The target is an ATPase BadF/BadG/BcrA/BcrD type domain-containing protein.

Target sequence: MIFAGVDVGSMSAEAVLFDGEKILAHSTIVVKPNPLQSATIVMDTVLAESGLTYDDVTYCVSTGYGRERIPFAQHDVSEISCHGKGAVWAIPSIKTVIDIGGQDSKVIRVDANGDMDDFVMNDKCAAGTGRFLEGIAKTFHLHVSDLGVLALNGTDPAPINSICTVFANFDVMCMLAEGQTKENIAYGVSNVLARRIFGLVSKVGLVEDVCITGGVAKNQGVVRSLEDIMEVPIQKLPVDSQIVGALGAALFACQRYENLQEKNKAEAN

Starting nanobody, numbered sequentially along the chain: QLQLVESGGGLVQAGGSMRLSCAASRNIFAYDIGWHRQAPGKQRELVAKINSHGTRYADSVKGRFTISRDNTKNTVYLQMNSLKVEDTAVYYCAAENDGGEWGYWGQGTQVTVSS

Backbone model:
């Protein structure tokens, strides 16, 4: 049996095919303006790569910002629940999931089943999000994927005490004019983001083991700054950190299908 | 376990307004929260839903009802304006569980709209 999860986020969309034991295929894109278009592109990609059609998918769950009104999904589940479920499936010892998204950041406390115990979100300040990093990369005329390497090459983090996203470009240009290197500025930016995320972690309470999900998890400068301020290691996921939401959705598809089969069996008897 | 308690129901004249409250026993920000209603002899229906991304309304209540929340009080509200006799029902607050099903329910509060 084949289960699917589709995660339509604000910045990226993902799809995962799951057979009940392992991931068969996954895809990630930059979102299109229409959530259904984004969902269709990633789903078509994983089906084509697997030699499958929509009819081969036993059950599909959608998640993320655009999860509603996806016609090929039989059910939708919140991205918070999906990140928790996917993270614990990948590493059963996880208790704290840090999701640094494009427009919001979340810290999710989970139990042994990957079900949510507690949650906090920052949706009002871009400084704790991937959008902040994109703004800095644009100021340097770089791709956002380059910032982690820059930060790791820094030796003395630029002294960034407070960042308003409105002033981020101006602040960076002033620091460059004062002789700060791009490497030390990227390091200082990583520290600002880490302090914002640690503020969220502190509200739910830090419980090991800890992972980061989403695209920002690939920024090793941010990961190091978070490990430094938390004083605990961040576990390396054995799957792409960007697909954890879609993986969680596929796991819920499997679980929901099994529950529906058990209900139908009981009623037939 | 998450517990939900509704309040604010009662009797109101057609054209009037009423605000329902749903107090939760713990943080509800992560949950999809919905107001459902059940009129006598009818099936329960979702009238409004709120989550971290926005709100949704049944066509029968659009423009008249507003769902909102106060995460600091763990409370969800339903502001009902321009009430009609057809809005008479028991109103239930519900939350989706981690699997996206309406798994947590309040006891309900009666709303009666008189002509």
């Amino acid at each position: 049996m084949i289960f699917a999860g589709v995660d339509v986020g604000s910045m990226s969309a993902e799809a995962v095919l799951f057979d009940g034991e392992k991931i068969l295929a996954h895809s990630t894109i930059v979102v299109k303006p229409n959530p259904l278009q984004s969902a269709t592109i990633v789903m078509d990609t994983v089906l084509a790569e697997s030699g499958l059609t929509y009819d081969d998918v036993t059950y599909c769950v959608s998640t993320g910002y655009g999860r509603e009104r996806i016609p090929f999904a039989q059910h939708d589940v919140s991205e918070i629940s999906c990140h928790g479920k996917g993270a614990v499936w990948a590493i059963p010892s996880i208790k704290t999931v840090i999701d640094i998204g494009g427009q919001d950041s979340k810290v999710i406390r989970v139990d042994a089943n990957g079900d949510m115990d507690d949650f906090v979100m920052n949706d009002k300040c871009a400084a704790g999000t991937g959008r902040f990093l994109e703004g800095i990369a644009k100021t340097f005329h770089l791709h956002v994927s380059d910032l982690g390497v820059l930060a790791l090459n820094g030796t003395d983090p630029a002294p960034i005490n407070s960042i308003c996203t409105v002033f981020a470009n101006f602040d960076v240009m002033c620091m460059l004019a004062e002789g700060q290197t791009k490497e030390n500025i990227a390091y200082g930016v990583s520290n600002v983001l880490a302090r914002r995320i640690f503020g969220l972690v502190s509200k739910v309470g830090l419980v090991e083991d800890v992972c980061i999900t989403g695209g920002v998890a690939k920024n090793q400068g941010v990961v190091r700054s978070l490990e430094d301020i938390m004083e605990v290691p961040i576990q390396k996921l054995p799957v792409d950190s960007q697909i954890v939401g879609a993986l969680g959705a596929a796991l819920f598809a499997c679980q929901r299908y099994e529950n529906l089969q058990e209900k139908n069996k009981a009623e037939a008897n | 376990q998450l517990q939900l308690v509704e309040s604010g129901g009662g009797l109101v004249q057609a054209g009037g307004s009423m605000r329902l409250s749903c107090a939760a026993s713990r943080n509800i920000f992560a949950y999809d929260i919905g107001w459902h209603r059940q009129a006598p002899g009818k099936q329960r229906e979702l009238v409004a839903k709120i989550n971290s991304h926005g709100t949704r309304y049944a066509d029968s209540v659009k423009g008249r009802f507003t769902i909102s929340r106060d995460n600091t009080k763990n409370t969800v509200y339903l502001q009902m304006n321009s009430l009609k006799v057809e809005d008479t029902a028991v109103y239930y607050c519900a939350a989706e569980n981690d699997g996206g099903e309406w798994g947590y329910w309040g006891q309900g509060t009666q709303v009666t709209v008189s002509s």

Every structure and every effect on binding described here is a computed prediction, not a measurement.

Should I prioritize G99T when choosing which binders to make?

Prediction: No, deprioritize it; modelled binding falls far below that of the start. Gly99, in the nanobody's CDR3, hydrogen-bonds through its backbone to the target's His75. Branched threonine may restrict a loop shape that glycine allows, but the design has no reliable pose to confirm this.

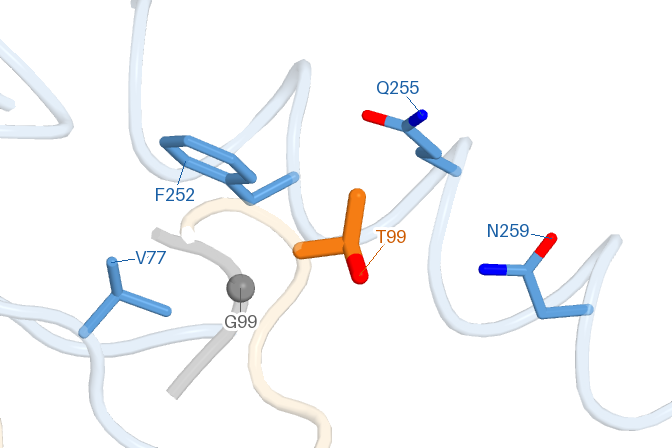
G99T near the target's Val77, Phe252 and Gln255, with the old side chain gray, the new one orange and target residues blue. Here and below, any dashes link polar atoms that lie close in one sampled model; the description keeps to bonds found in a majority of the models.

Gain, loss or no change from F29I with D98Q?

Prediction: A large loss in expected binding. Phe29 in CDR1 rests against the target's Phe119 and Met121, while Asp98 in CDR3 hydrogen-bonds to the target's Ser81 and Met116 backbone. Longer glutamine might misplace those bonds, but the new contacts are uncertain and neither edit can be blamed alone.

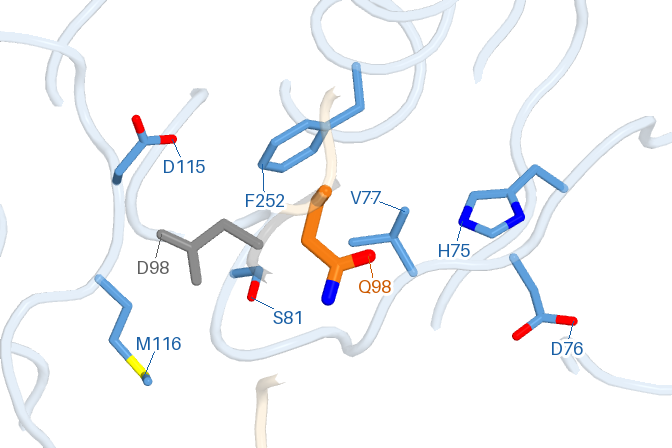
D98Q beside the target's Ser81, Asp115 and Met116.

So if I introduce D98F alone, does binding go down?

Prediction: Yes, computed binding drops steeply. Phenylalanine removes a negative charge from beside the target's Asp115, but its ring cannot replace aspartate's hydrogen bonds. That trade is probably unfavorable, although no dependable pose emerges.

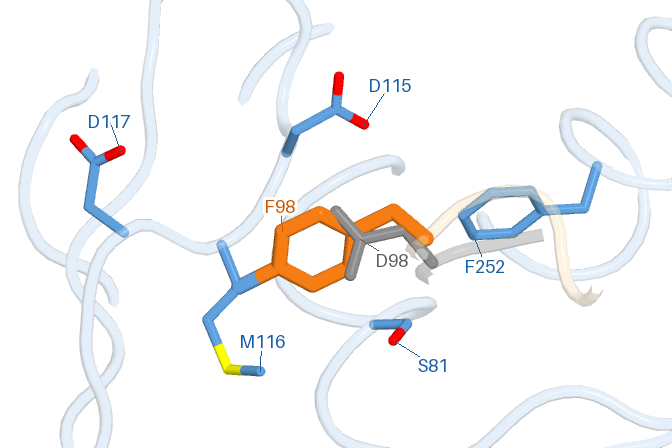
D98F among the target's Ser81, Asp115, Met116 and Phe252.

Is G100R an edit to prioritize?

Prediction: No; predicted binding falls sharply. Like its neighbor, the binder's Gly100 makes a backbone hydrogen bond to the target's His75. A long, charged arginine may crowd or reshape this stretch of CDR3, though where it would settle is unclear.

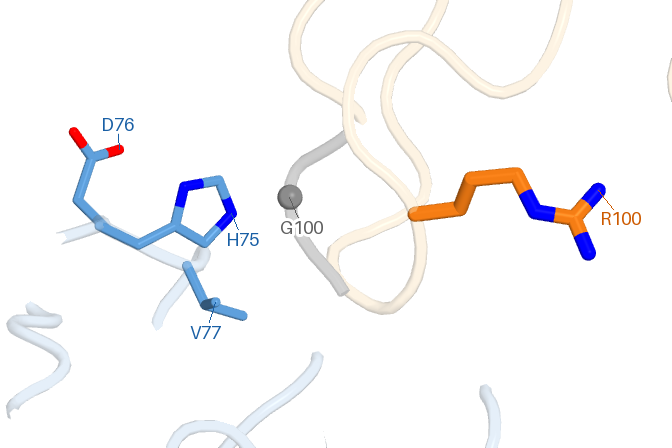
G100R laid onto the earlier design's pose, by the target's His75, Asp76 and Val77.

Gain, loss or no change from R56T?

Prediction: A large modelled loss. Arg56 in CDR2 lies against the target's Glu68 and forms a salt bridge with it, despite the target's positive Arg69 nearby. Short, neutral threonine cannot keep that bridge, a plausible reason why this design has no convincing placement.

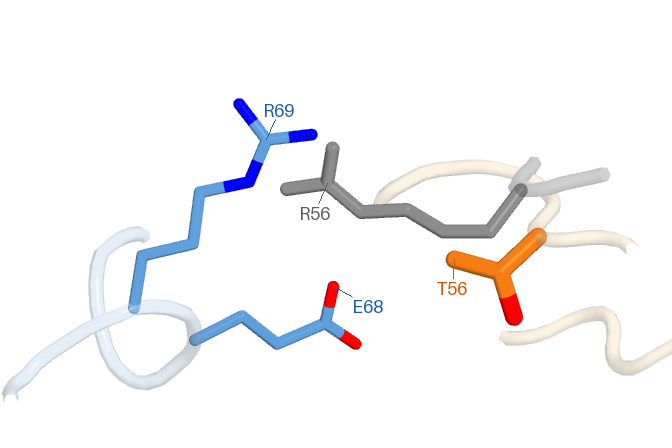
R56T next to the target's Glu68 and Arg69.

If I introduce G99W, does binding go down?

Prediction: Yes, it is expected to drop a long way. The largest side chain replaces a glycine whose backbone bonds to the target's His75. Crowding or lost flexibility could be responsible, but the new arrangement is too uncertain to tell.

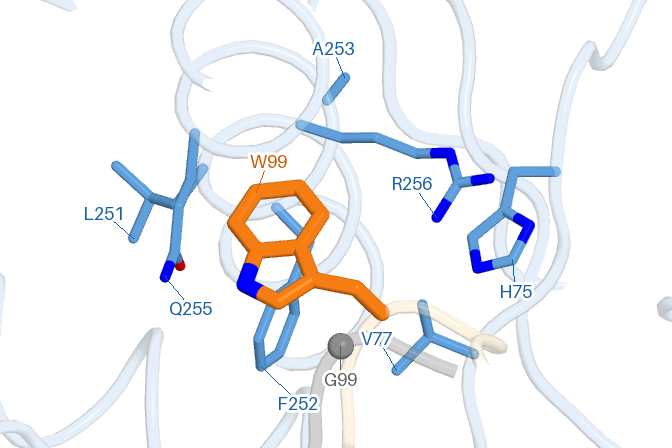
G99W overlaid on the earlier design's pose, among the target's His75, Phe252, Gln255 and Arg256.

Should I prioritize a design with A30P and H53R?

Prediction: No; computed binding falls heavily, and the start remains the best design so far. Ala30 in CDR1 touches the target's Met116 and Phe119. His53 in CDR2 sits against the target's Tyr65 and Glu79 and hydrogen-bonds to the latter. Arginine might seem suited to a glutamate, yet it may fit less well than a compact ring. With two edits and no trustworthy pose, the cause stays open.

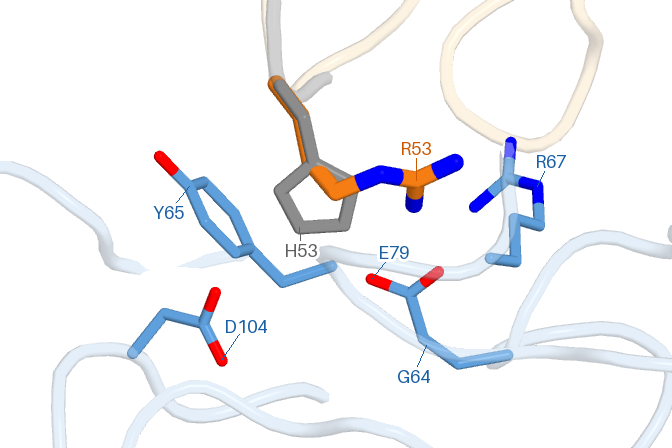
H53R placed on the earlier design's pose, near the target's Tyr65, Arg67 and Glu79.

Gain, loss or no change from F29I with E101D?

Prediction: A gain in modelled binding, and both edits are carried forward. The binder's Ile29 keeps phenylalanine's nonpolar contacts with the target's Phe119 and Met121. In CDR3, Asp101 retains the salt bridge to the target's Arg256 but loses glutamate's packing against it. These similar contacts do not explain the gain or show which edit supplies it. They do suggest that D98Q was the more harmful partner of F29I earlier.

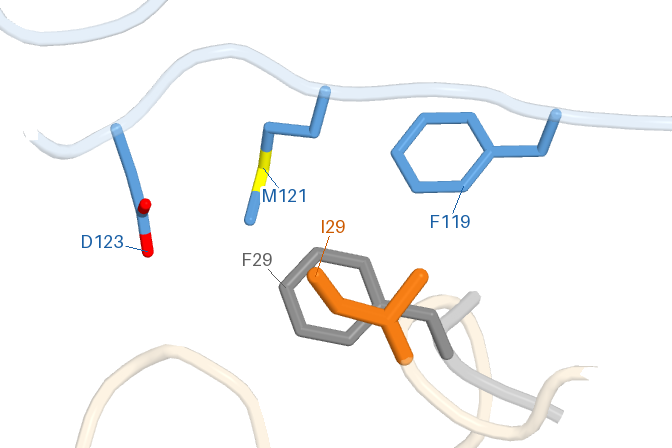
F29I beside the target's Phe119 and Met121.

So if I now add H53F and R56N, does binding go down?

Prediction: Yes, predicted binding drops far below the best design so far, and the pose becomes unreliable. Phenylalanine keeps a ring at binder position 53 but cannot hydrogen-bond to the target's Glu79. The binder's Arg56, notable in the parent design only for lying near the target's like-charged Arg69, becomes neutral. Any relief of repulsion is apparently outweighed, though the two edits cannot be separated.

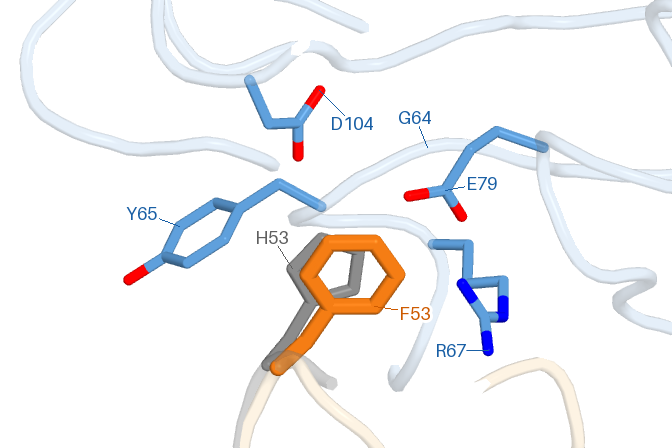
H53F superimposed on the earlier design's pose, near the target's Tyr65, Arg67 and Glu79.

Should I prioritize I29L with E96K?

Prediction: Yes; expected binding rises, and this becomes the best design so far. Glu96 in CDR3 sits near the target's negative Asp76, and lysine turns that repulsion into a salt bridge. The binder's Leu29 keeps contact with the target's Phe119 but not Met121, and its Gly100 loses the backbone bond to the target's His75. The charge reversal is an appealing explanation, but no design tests it alone.

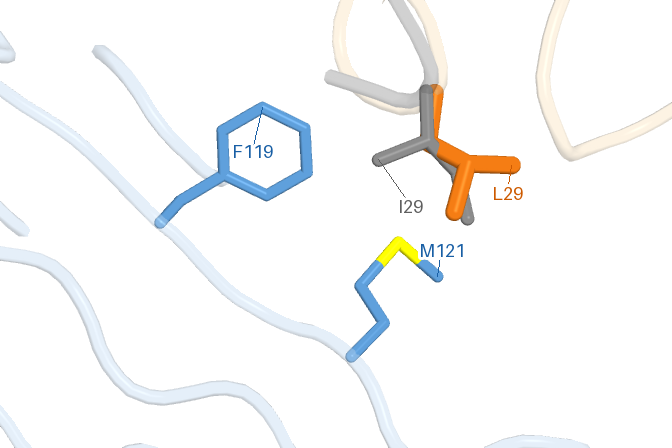
I29L alongside the target's Phe119 and Met121.

Gain, loss or no change from A30L?

Prediction: A large computed loss. Leucine keeps alanine's contacts with the target's Met116 and Phe119 and also reaches Asp118. However, the binder's Asn27 no longer nestles against that Phe119, nor its Tyr31 against that Met116. The extra bulk may push neighboring parts of CDR1 out of place.

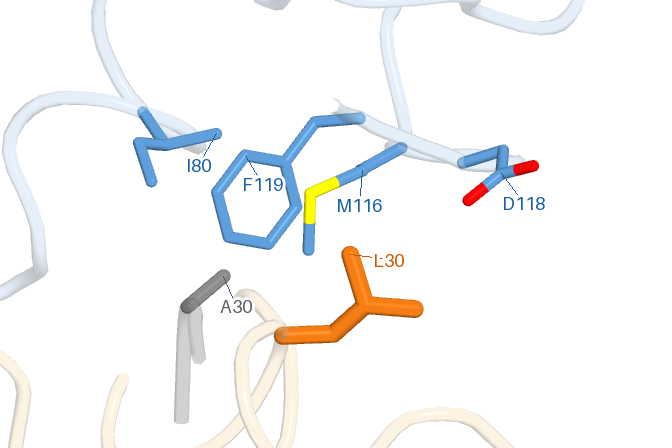
A30L among the target's Ile80, Met116, Asp118 and Phe119.

If I introduce D98Y and G99I together, does binding go down?

Prediction: Yes, modelled binding drops. Both new side chains lean on the target's Phe252, and the binder's Ile99 keeps the backbone bond to the target's His75. The binder's Tyr98 still touches the target's Asp115 and bonds through its backbone to Ser81, but aspartate's bond to the target's Met116 is gone. The added nonpolar contact apparently does not cover the combined cost.

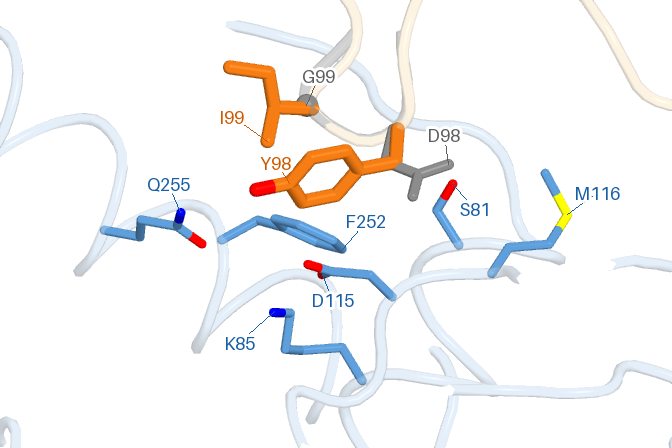
D98Y and G99I near the target's Ser81, Asp115, Met116 and Phe252.

Does R26L with G99A deserve priority?

Prediction: Not particularly; predicted binding is about the same, and neither edit is kept. In CDR1, Arg26 hydrogen-bonds to the backbone of the target's Asp117, whereas leucine makes no lasting contact. The binder's Asn27 also loses its packing against the target's Phe119. Alanine preserves glycine's backbone bond to the target's His75. Unless the edits offset each other, the arginine seems dispensable and a methyl group tolerable at position 99.

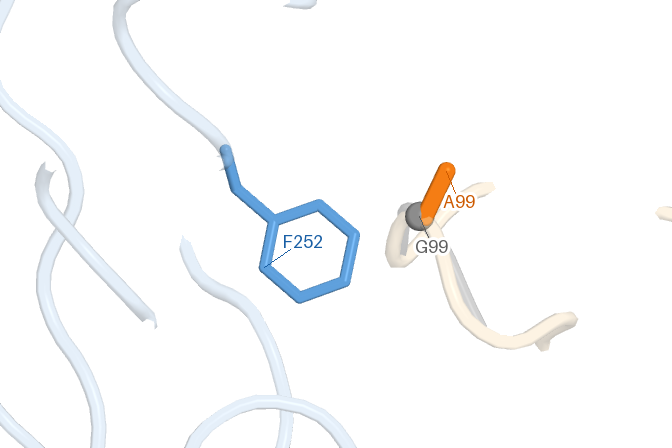
G99A next to the target's Phe252.

Gain, loss or no change from D98S?

Prediction: Essentially no change in expected binding, so the binder keeps Asp98. Serine still touches the target's Asp115 and uses its backbone to bond to the target's Ser81. It gives up the bond to the target's Met116 but also removes the repulsion with Asp115, and these effects may roughly cancel.

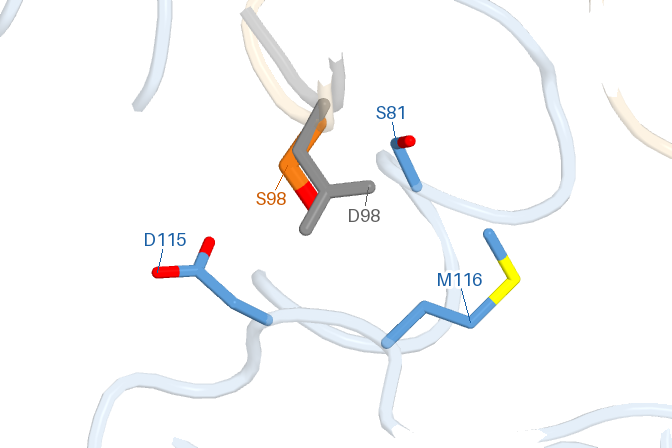
D98S beside the target's Ser81, Asp115 and Met116.

So if I introduce A30P by itself, does binding go down?

Prediction: No, computed binding goes up, and the edit joins the best design so far. Proline touches the target's Met116 and Phe119 as alanine does, while the binder's Asn27 loses its packing against that Phe119, so contacts alone do not explain the gain. The compact ring may steady CDR1 in its bound shape. This points to H53R as the likelier cause of the earlier paired loss, though the parent designs differ.

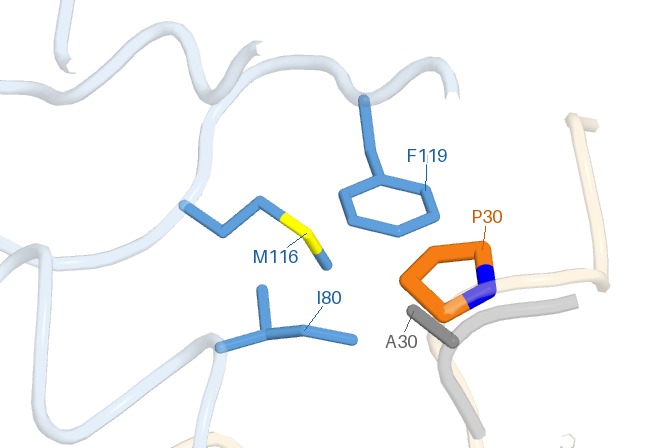
A30P among the target's Ile80, Met116 and Phe119.

Should I prioritize N51K with G99Y?

Prediction: No; modelled binding falls steeply. Asn51 in CDR2 only grazes the target's Arg67 and Glu68, whereas lysine forms a salt bridge with the glutamate but also approaches the positive arginine. The binder's Tyr99 keeps the backbone bond to the target's His75 and adds contacts with Phe252 and Gln255. Meanwhile, the binder's His53 loses its hold on the target's Glu79, and its Asp98 stops packing against the target's Ser81. Together, the edits seem to gain new contacts at the expense of more useful ones.

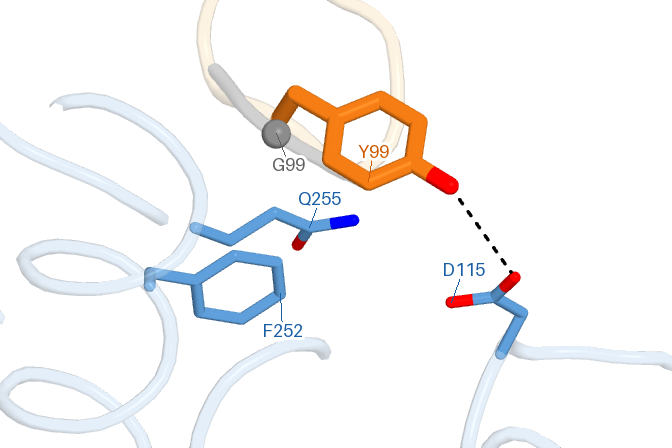
G99Y near the target's Asp115, Phe252 and Gln255.

The best design overall carries F29L, A30P, E96K and E101D relative to the start. It is predicted to bind far better, with a confidently modelled interface.

Final sequence: QLQLVESGGGLVQAGGSMRLSCAASRNILPYDIGWHRQAPGKQRELVAKINSHGTRYADSVKGRFTISRDNTKNTVYLQMNSLKVEDTAVYYCAAKNDGGDWGYWGQGTQVTVSS

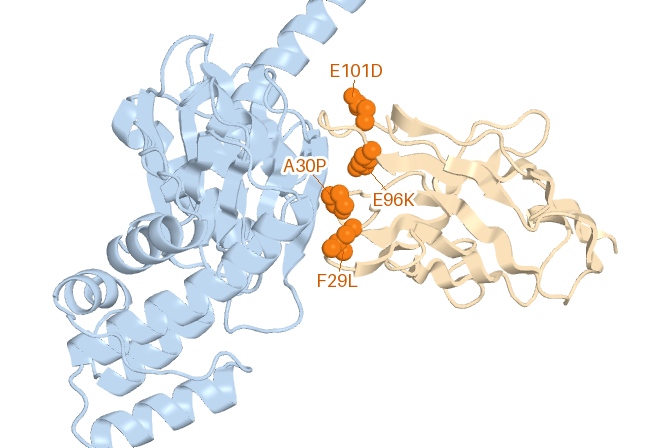
The whole final complex, with the target pale blue, the binder pale orange and side chains that differ from the start as orange spheres.

The predictions favor a binder whose CDR1 covers the target's nonpolar Met116, Phe119 and Met121, using an aliphatic side chain at 29, compact proline at 30 and tyrosine at 31. The binder's Asn27 adds a hydrogen bond to the target's backbone there.

They also favor matched charges: the binder's Asp32 with the target's Arg67, its Lys49 and Arg56 with Glu68, its Lys96 with Asp76, and its Asp101 with Arg256. Histidine at binder position 53 offers both a ring for the target's Tyr65 and a hydrogen bond for its Glu79. In CDR3, they prefer small, polar aspartate or serine at 98, glycine or perhaps alanine at 99, and glycine at 100.

They argue against leucine at 30, large side chains at 98 through 100, branching at 99, and replacing Arg56. Replacing His53 or putting lysine at 51 also looks unfavorable, although that evidence comes only from paired edits.